Q: The target is a secretion system C-terminal sorting domain-containing protein from the Bacteroidota/Chlorobiota group.

Its sequence: MTAEIAMEEAYRLRAYPNPVQQRATVELAVKERQEGQGRLYDVLGRRVATLHSGPLPAQELRRLRLDASATGLVSGTYFLRVTGEDFVATEQMTVVR

The starting nanobody, numbered sequentially rather than by an antibody scheme: EVQLQASGGGLVQPGGSLRLSCAASGIIVKLNVMSWYRQAPGKQREVVATILDKRQTPYQDSVEGRFTISRDMAKNTVYLQMNSLKPEDTAVYFCNAEDQSHDFIEYWGQGTQVTVSS

Computed backbone of the complex, before any changes:
Amino acid sequence: MTAEIAMEEAYRLRAYPNPVQQRATVELAVKERQEGQGRLYDVLGRRVATLHSGPLPAQELRRLRLDASATGLVSGTYFLRVTGEDFVATEQMTVVR
Amino acid sequence: EVQLQASGGGLVQPGGSLRLSCAASGIIVKLNVMSWYRQAPGKQREVVATILDKRQTPYQDSVEGRFTISRDMAKNTVYLQMNSLKPEDTAVYFCNAEDQSHDFIEYWGQGTQVTVSS
């Protein structure tokens, strides 16, 4: 699910709801087309999921789904980390199961 | 082709300090998350510290406040400053890095022995 947006910032990353019980939406956009990765890490920094890998079109708001059950997440603190060619963005998420 | 080279281990008295380093060499690749693990005799390998970015550097509870992970992005090098060392910290220490572009590719360094004895 995507929508065109006008943006001045280099990237946009937002995840909700937080805390998440079953499903979260991760909104991601970049100003310039680039390759990108979105990965989820547990409280000790071990990778537990990949949400996106590949190109990100310019100025297009992408809504990714995170399903706690399908991903096997237990209650706890997680870090959503998105990397592009020239940026790293991290969001802390709490899973309540 | 990517090689992680770990160094800085040794024998130290309780209360002492060591600084481990781990540098990537060979073919230039972008490395994503980097971590230090350790394995004591008869135990499973465990994560000690991870650097997700400048602000998010989670630590195992037993080392928090004593160990500091840091990274030099230009050199693709990760460090572990270990202070107030205890006999319980005796282990082989390994560095780990995940490949930025490939989900299932990660790299391990050879281990470096840290021994803390009275």

A: All structures and binding changes here are computational predictions, unconfirmed by measurement.

Q: The first step changes the binder's Val33 to Gln, in CDR1. What happens?

A: This edit is expected to hurt badly. Valine packs against the target's Tyr41 and Arg81, and with glutamine no reliable complex emerges. A longer, polar side chain probably fits poorly against the aromatic ring and the arginine's carbon stem. The starting design remains the baseline.

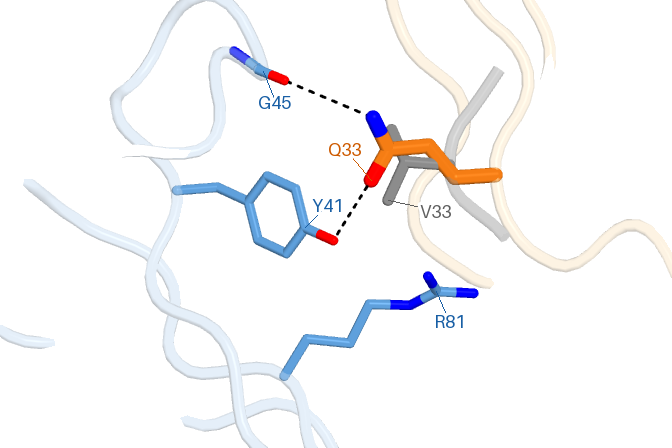
Val33 to Gln beside the target's Tyr41, Gly45 and Arg81, with the old side chain gray, the new one orange and target residues blue. Dashes in these pictures mark polar contacts in a single prediction; the text follows the consensus of the predictions, so the two can differ.

Q: What about the binder's Thr50 to Ser, in CDR2?

A: It is expected to hurt, so threonine stays. Both residues hydrogen-bond to the backbone of the target's Leu44, but only threonine also rests against Gly45. Its extra methyl group likely fills the space beside that glycine.

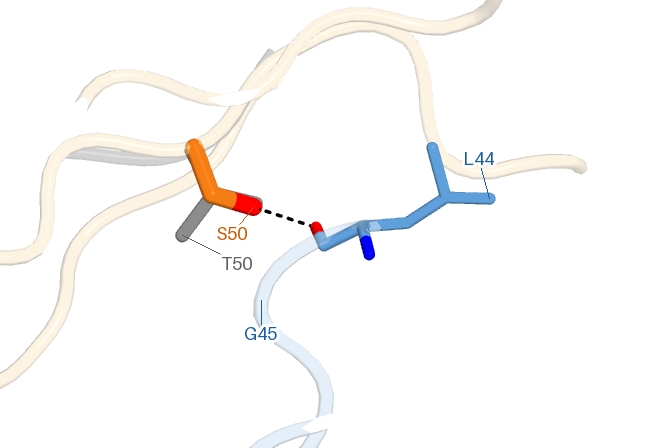
Thr50 to Ser, with the target's Leu44 and Gly45.

Q: And Asp103 to Trp, in CDR3?

A: That is expected to hurt severely, and it is dropped. Aspartate forms salt bridges with the target's Arg39 and Arg47, hydrogen-bonds to Arg47 through its backbone, and both bonds to and packs against the target's Thr50. The variant has no dependable placement, perhaps because a bulky neutral ring replaces an acid among positive charges.

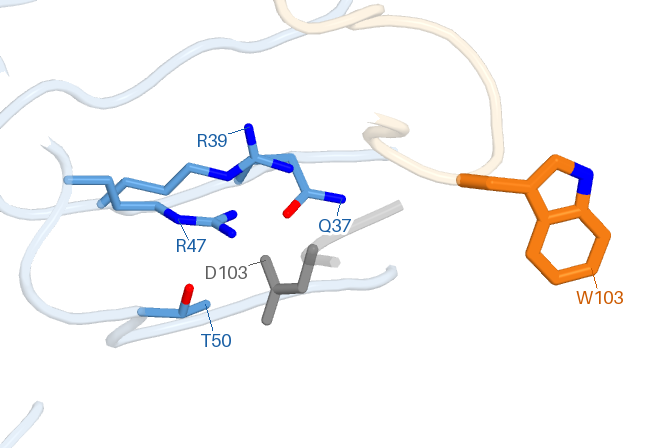
Asp103 to Trp, laid onto the earlier pose, with the target's Gln37, Arg39, Arg47 and Thr50.

Q: How does Asn32 to Asp fare, in CDR1?

A: Little change is expected, and the baseline stands. Asparagine hydrogen-bonds to the target's Tyr41 and Arg81. Aspartate instead makes salt bridges with Arg39 and Arg81 and bonds and packs with Thr83. The binder's Gln100 also reaches Thr83 but loses its backbone bond to Arg39, while the binder's Lys30 lets go of the target's Glu85 backbone. Gains and losses seem to cancel.

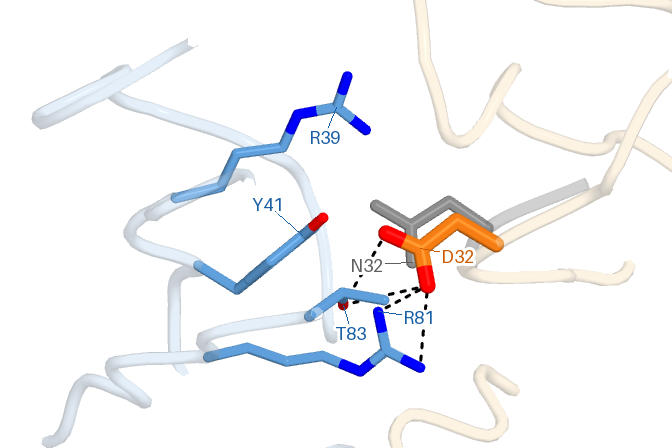
Asn32 to Asp, with the target's Arg39, Tyr41, Arg81 and Thr83.

Q: What does Pro58 to Ser do, in CDR2?

A: Serine is expected to hurt a great deal and is not kept. Proline lies against Val43 and Leu44 in a target loop, whereas the variant cannot be placed with confidence. A small polar residue probably covers those hydrophobic side chains poorly.

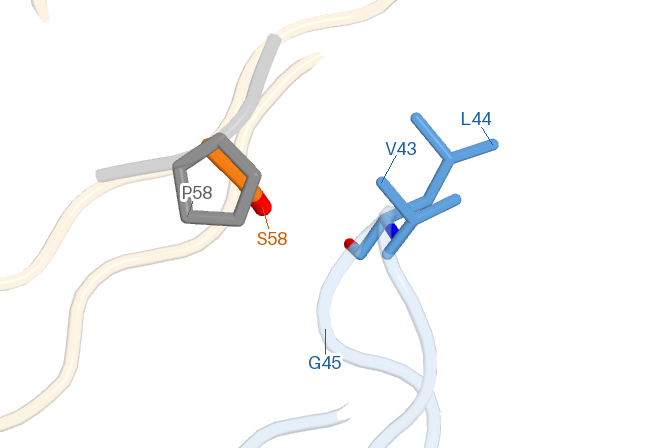
Pro58 to Ser, laid onto the earlier pose, with the target's Val43, Leu44 and Gly45.

Q: And Pro58 to Lys?

A: Lysine is also expected to hurt badly, so proline stays. No trustworthy complex is predicted. Lysine has more carbon to offer the target's Val43 and Leu44, but its charged tip may be costly near that nonpolar patch.

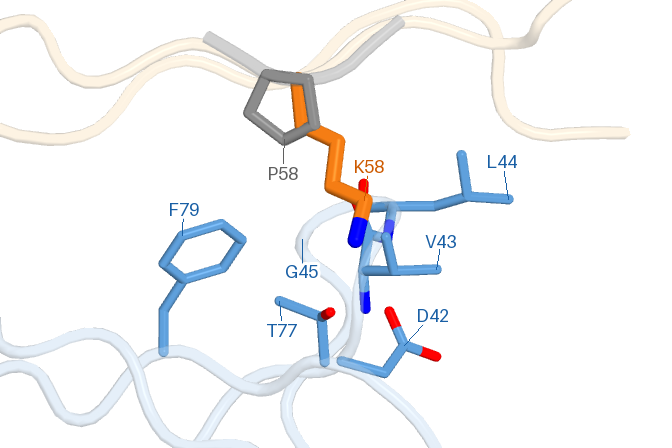
Pro58 to Lys, laid onto the earlier pose, with the target's Asp42, Val43, Leu44, Gly45, Thr77 and Phe79.

Q: What comes of Leu52 to Asn, in CDR2?

A: The edit is expected to hurt substantially and is discarded. Leucine nestles among the target's Tyr41, Phe79 and Arg81, with its backbone hydrogen-bonded to Arg81. With asparagine the binding arrangement becomes uncertain. The two are similar in size, which suggests that hydrophobic character matters on this strand surface.

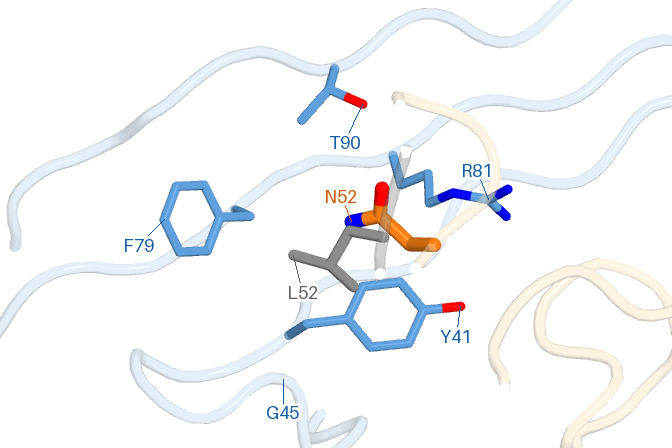
Leu52 to Asn, laid onto the earlier pose, with the target's Tyr41, Gly45, Phe79, Arg81 and Thr90.

Q: What about Pro58 to Leu?

A: Leucine is expected to help, and this design becomes the baseline. It keeps proline's packing on the target's Val43 and Leu44 and extends to Phe79. Fuller hydrophobic coverage apparently outweighs the loss of a backbone bond from the binder's Ser101 to the target's Gln37. It also suggests that serine and lysine suffer from their polarity more than from losing proline's rigidity.

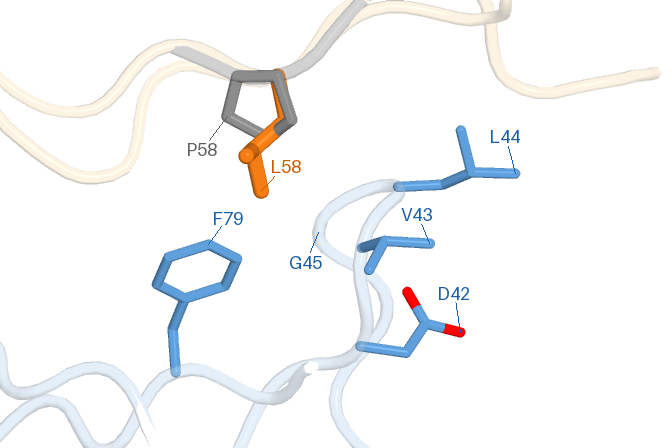
Pro58 to Leu, with the target's Asp42, Val43, Leu44, Gly45 and Phe79.

Q: How does Asp53 to Glu fare, in CDR2?

A: It is expected to hurt sharply, so aspartate is retained. Aspartate hydrogen-bonds to the target's Thr90, while glutamate leaves the complex unresolved. Since the charge is the same, the extra length may spoil the fit, though that contact alone hardly explains so large an effect.

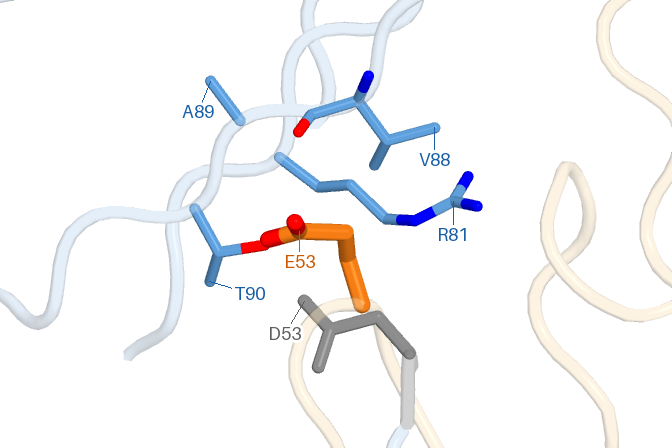
Asp53 to Glu, with the target's Arg81, Val88, Ala89 and Thr90.

Q: The next step combines Asn32 to Leu and Val33 to Ile in CDR1 with Leu58 to Lys in CDR2. What is the result?

A: Together they are expected to hurt badly, and none is kept. No credible pose remains. Leucine cannot make asparagine's side-chain bonds to the target's Tyr41 and Arg81, isoleucine adds bulk against those same residues, and lysine brings charge to the Val43, Leu44 and Phe79 patch. Lysine's earlier showing makes it a suspect, but the effects cannot be separated.

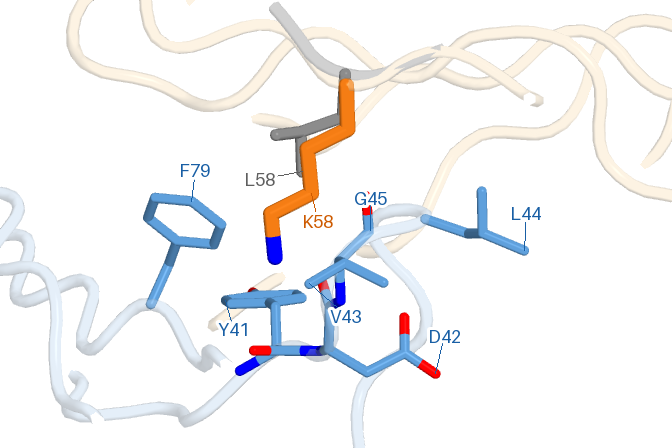
Leu58 to Lys, laid onto the earlier pose, with the target's Tyr41, Asp42, Val43, Leu44, Gly45 and Phe79.

Q: And Val33 to Ala, Asp53 to Asn and Leu58 to Val together?

A: This set is expected to hurt greatly, leaving the baseline as it is. The prediction offers no convincing complex. Alanine has less surface for the target's Tyr41 and Arg81, asparagine removes the charge beside Thr90, and valine may fall short of Phe79. Any of these could contribute.

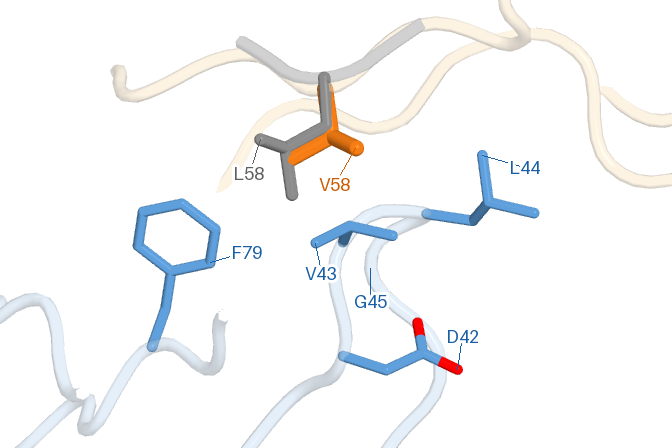
Leu58 to Val, laid onto the earlier pose, with the target's Asp42, Val43, Leu44, Gly45 and Phe79.

Q: What about Asn32 to Ser in CDR1, with Gln100 to Asp and Phe104 to Ala in CDR3?

A: The combination is expected to help, and all three edits enter the baseline. Ser32 keeps a hydrogen bond to the target's Arg81 but not to Tyr41. The backbone bond at binder position 100 moves from the target's Arg39 to Gln37, and Ala104 packs against the target's Arg47, which phenylalanine only grazes.

Nearby, the binder's Ser101 gains a backbone bond to Arg39, and its His102 bonds and packs with the target's Ser53. The binder's Asp103 gives up its salt bridge to Arg47 and its contacts with the target's Thr50. CDR3 seems to settle differently, but no single edit can take the credit.

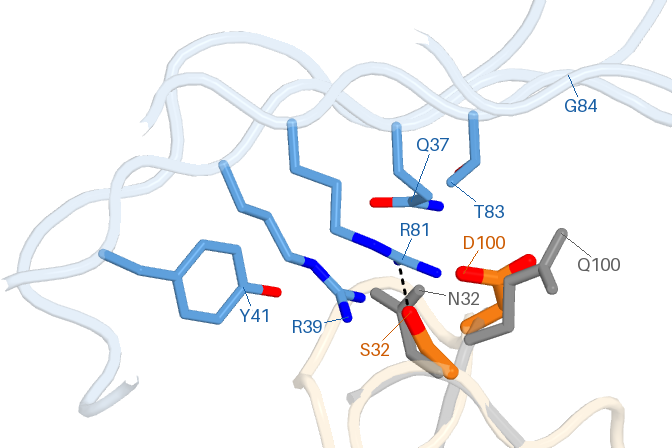
Asn32 to Ser and Gln100 to Asp, with the target's Gln37, Arg39, Tyr41, Arg81, Thr83 and Gly84.

Q: What follows from Leu52 to Val and Tyr59 to His in CDR2, plus Asp100 to Met in CDR3?

A: They are expected to hurt heavily and are set aside. The variant has no well-supported position on the target. In the baseline, Tyr59 only brushes the target's Leu44, and Asp100 bonds to Gln37 through its backbone. Shortening Leu52, which packs on the target's Tyr41, Phe79 and Arg81, is a plausible cause, though this step does not isolate it.

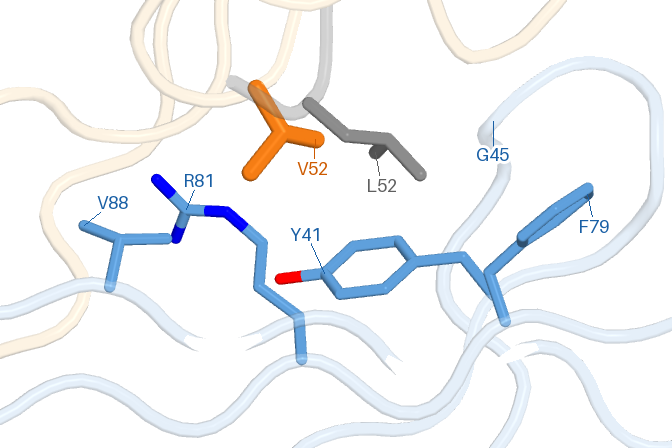
Leu52 to Val, laid onto the earlier pose, with the target's Tyr41, Gly45, Phe79, Arg81 and Val88.

Q: How about Asp103 to Glu, in CDR3?

A: It is expected to make little difference, so aspartate stays. In this baseline, either acid has only marginal contact with the target's Arg47. The position now lies at the edge of the interface, which probably makes extra length harmless.

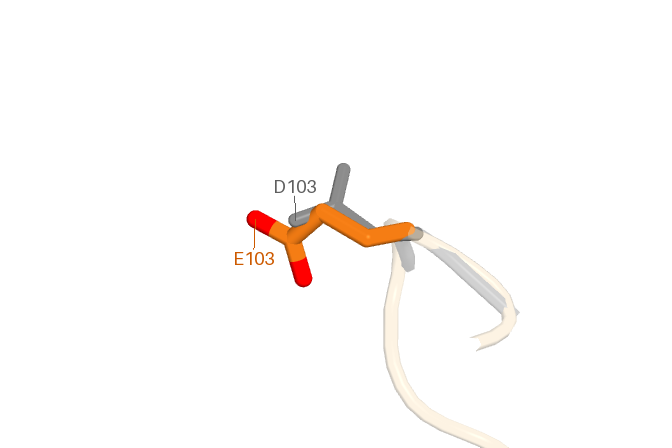
Asp103 to Glu, with no target residue close enough to be drawn.

Q: And His102 to Pro, also in CDR3?

A: No real change is expected, and histidine remains. Its hydrogen bond and packing with the target's Ser53 give way to glancing contact with Gln37 and Ser53, while the binder's framework Val47 picks up packing on the target's Arg46. Either that compensates, or the Ser53 contact contributes little.

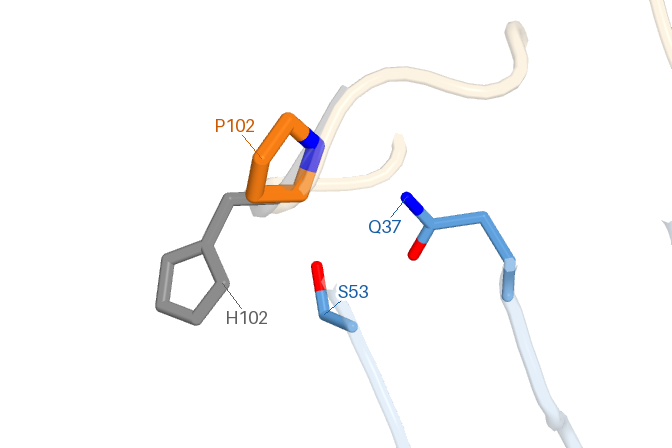
His102 to Pro, with the target's Gln37 and Ser53.

Q: What does Lys30 to Arg do, in CDR1?

A: Arginine is expected to help and joins the baseline. Lysine at this point hydrogen-bonds to the backbone of the target's Gly84, whereas arginine bonds to the backbone of Asp86. The binder's Leu31 and Ser32 gain backbone bonds to the target's Arg81, replacing Ser32's side-chain bond, and its Asp53 now packs on Thr90, although His102 loses its packing on Ser53. With charge unchanged, arginine's reach and broader hydrogen-bonding group may seat CDR1 better.

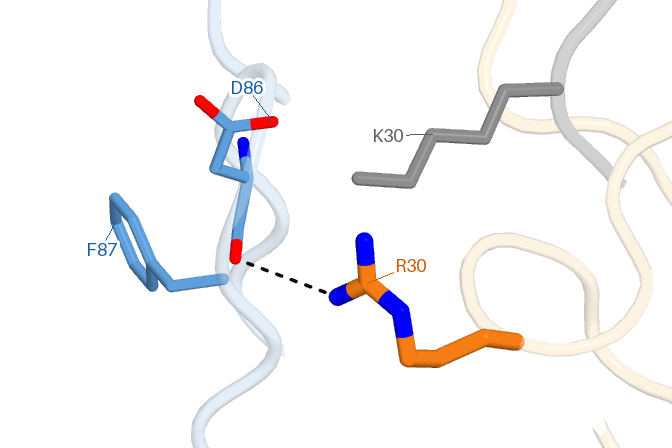
Lys30 to Arg, with the old binder laid onto the new pose and the target's Asp86 and Phe87 drawn.

Q: And His102 to Ser, in CDR3?

A: Binding is expected to stay about the same, so the edit is not adopted. Serine loses histidine's bond to the target's Ser53 and only skims Gln37, Arg39 and Ser53. The binder's Glu98 also stops packing on the target's Arg47. Alongside the proline result, this suggests histidine is dispensable.

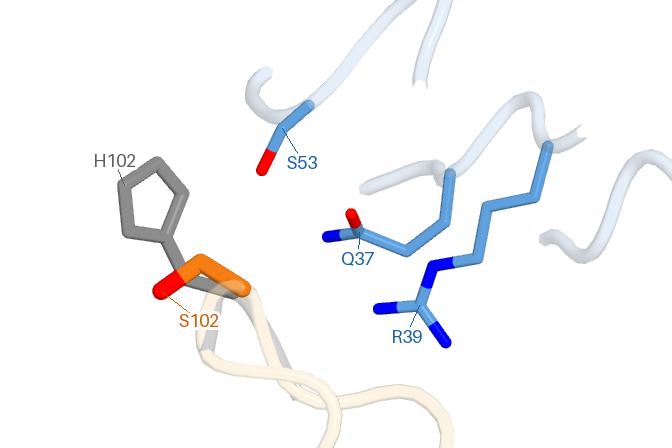
His102 to Ser, with the target's Gln37, Arg39 and Ser53.

Q: Which design comes out best overall?

A: The one carrying Lys30 to Arg, Asn32 to Ser, Pro58 to Leu, Gln100 to Asp and Phe104 to Ala. It is predicted to bind far better than the start, with a confidently modelled interface.

Its sequence: EVQLQASGGGLVQPGGSLRLSCAASGIIVRLSVMSWYRQAPGKQREVVATILDKRQTLYQDSVEGRFTISRDMAKNTVYLQMNSLKPEDTAVYFCNAEDDSHDAIEYWGQGTQVTVSS

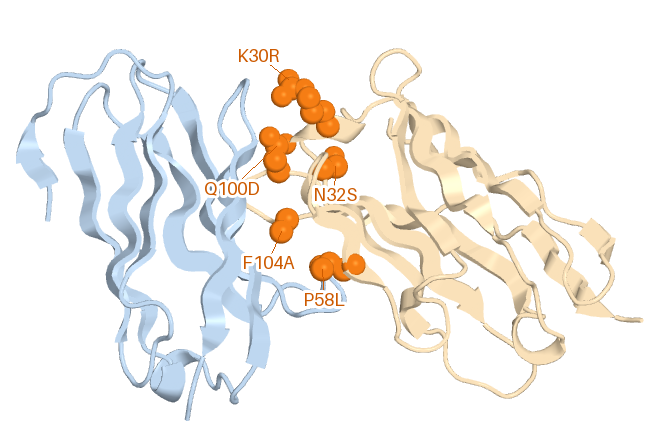
The final complex, with the target pale blue, the binder pale orange and side chains that differ from the start as orange spheres.

Q: What does this target want from a binder?

A: The predictions favor well-fitted hydrophobic side chains over the target's Tyr41, Val43, Leu44, Phe79 and the stem of Arg81, supplied by the binder's Val33, Leu52 and Leu58. Beside them, they favor threonine at binder position 50 for the target's Leu44 backbone and Gly45, the short acid Asp53 for Thr90, and Arg30 for the Asp86 backbone.

Binder position 32 accommodates small polar residues near the target's Arg81. In CDR3, Glu98 pairs with the target's Arg39 and Arg47 and bonds to Tyr41, supported by backbone bonds to Arg39, though Glu98 itself is never varied. Position 102 looks tolerant, and 103 accepts either acid once it sits at the edge.

The predictions argue against polar or charged replacements at binder positions 33, 52 and 58, against trimming Thr50 or lengthening Asp53, and against tryptophan at 103 where it faces the target's arginines.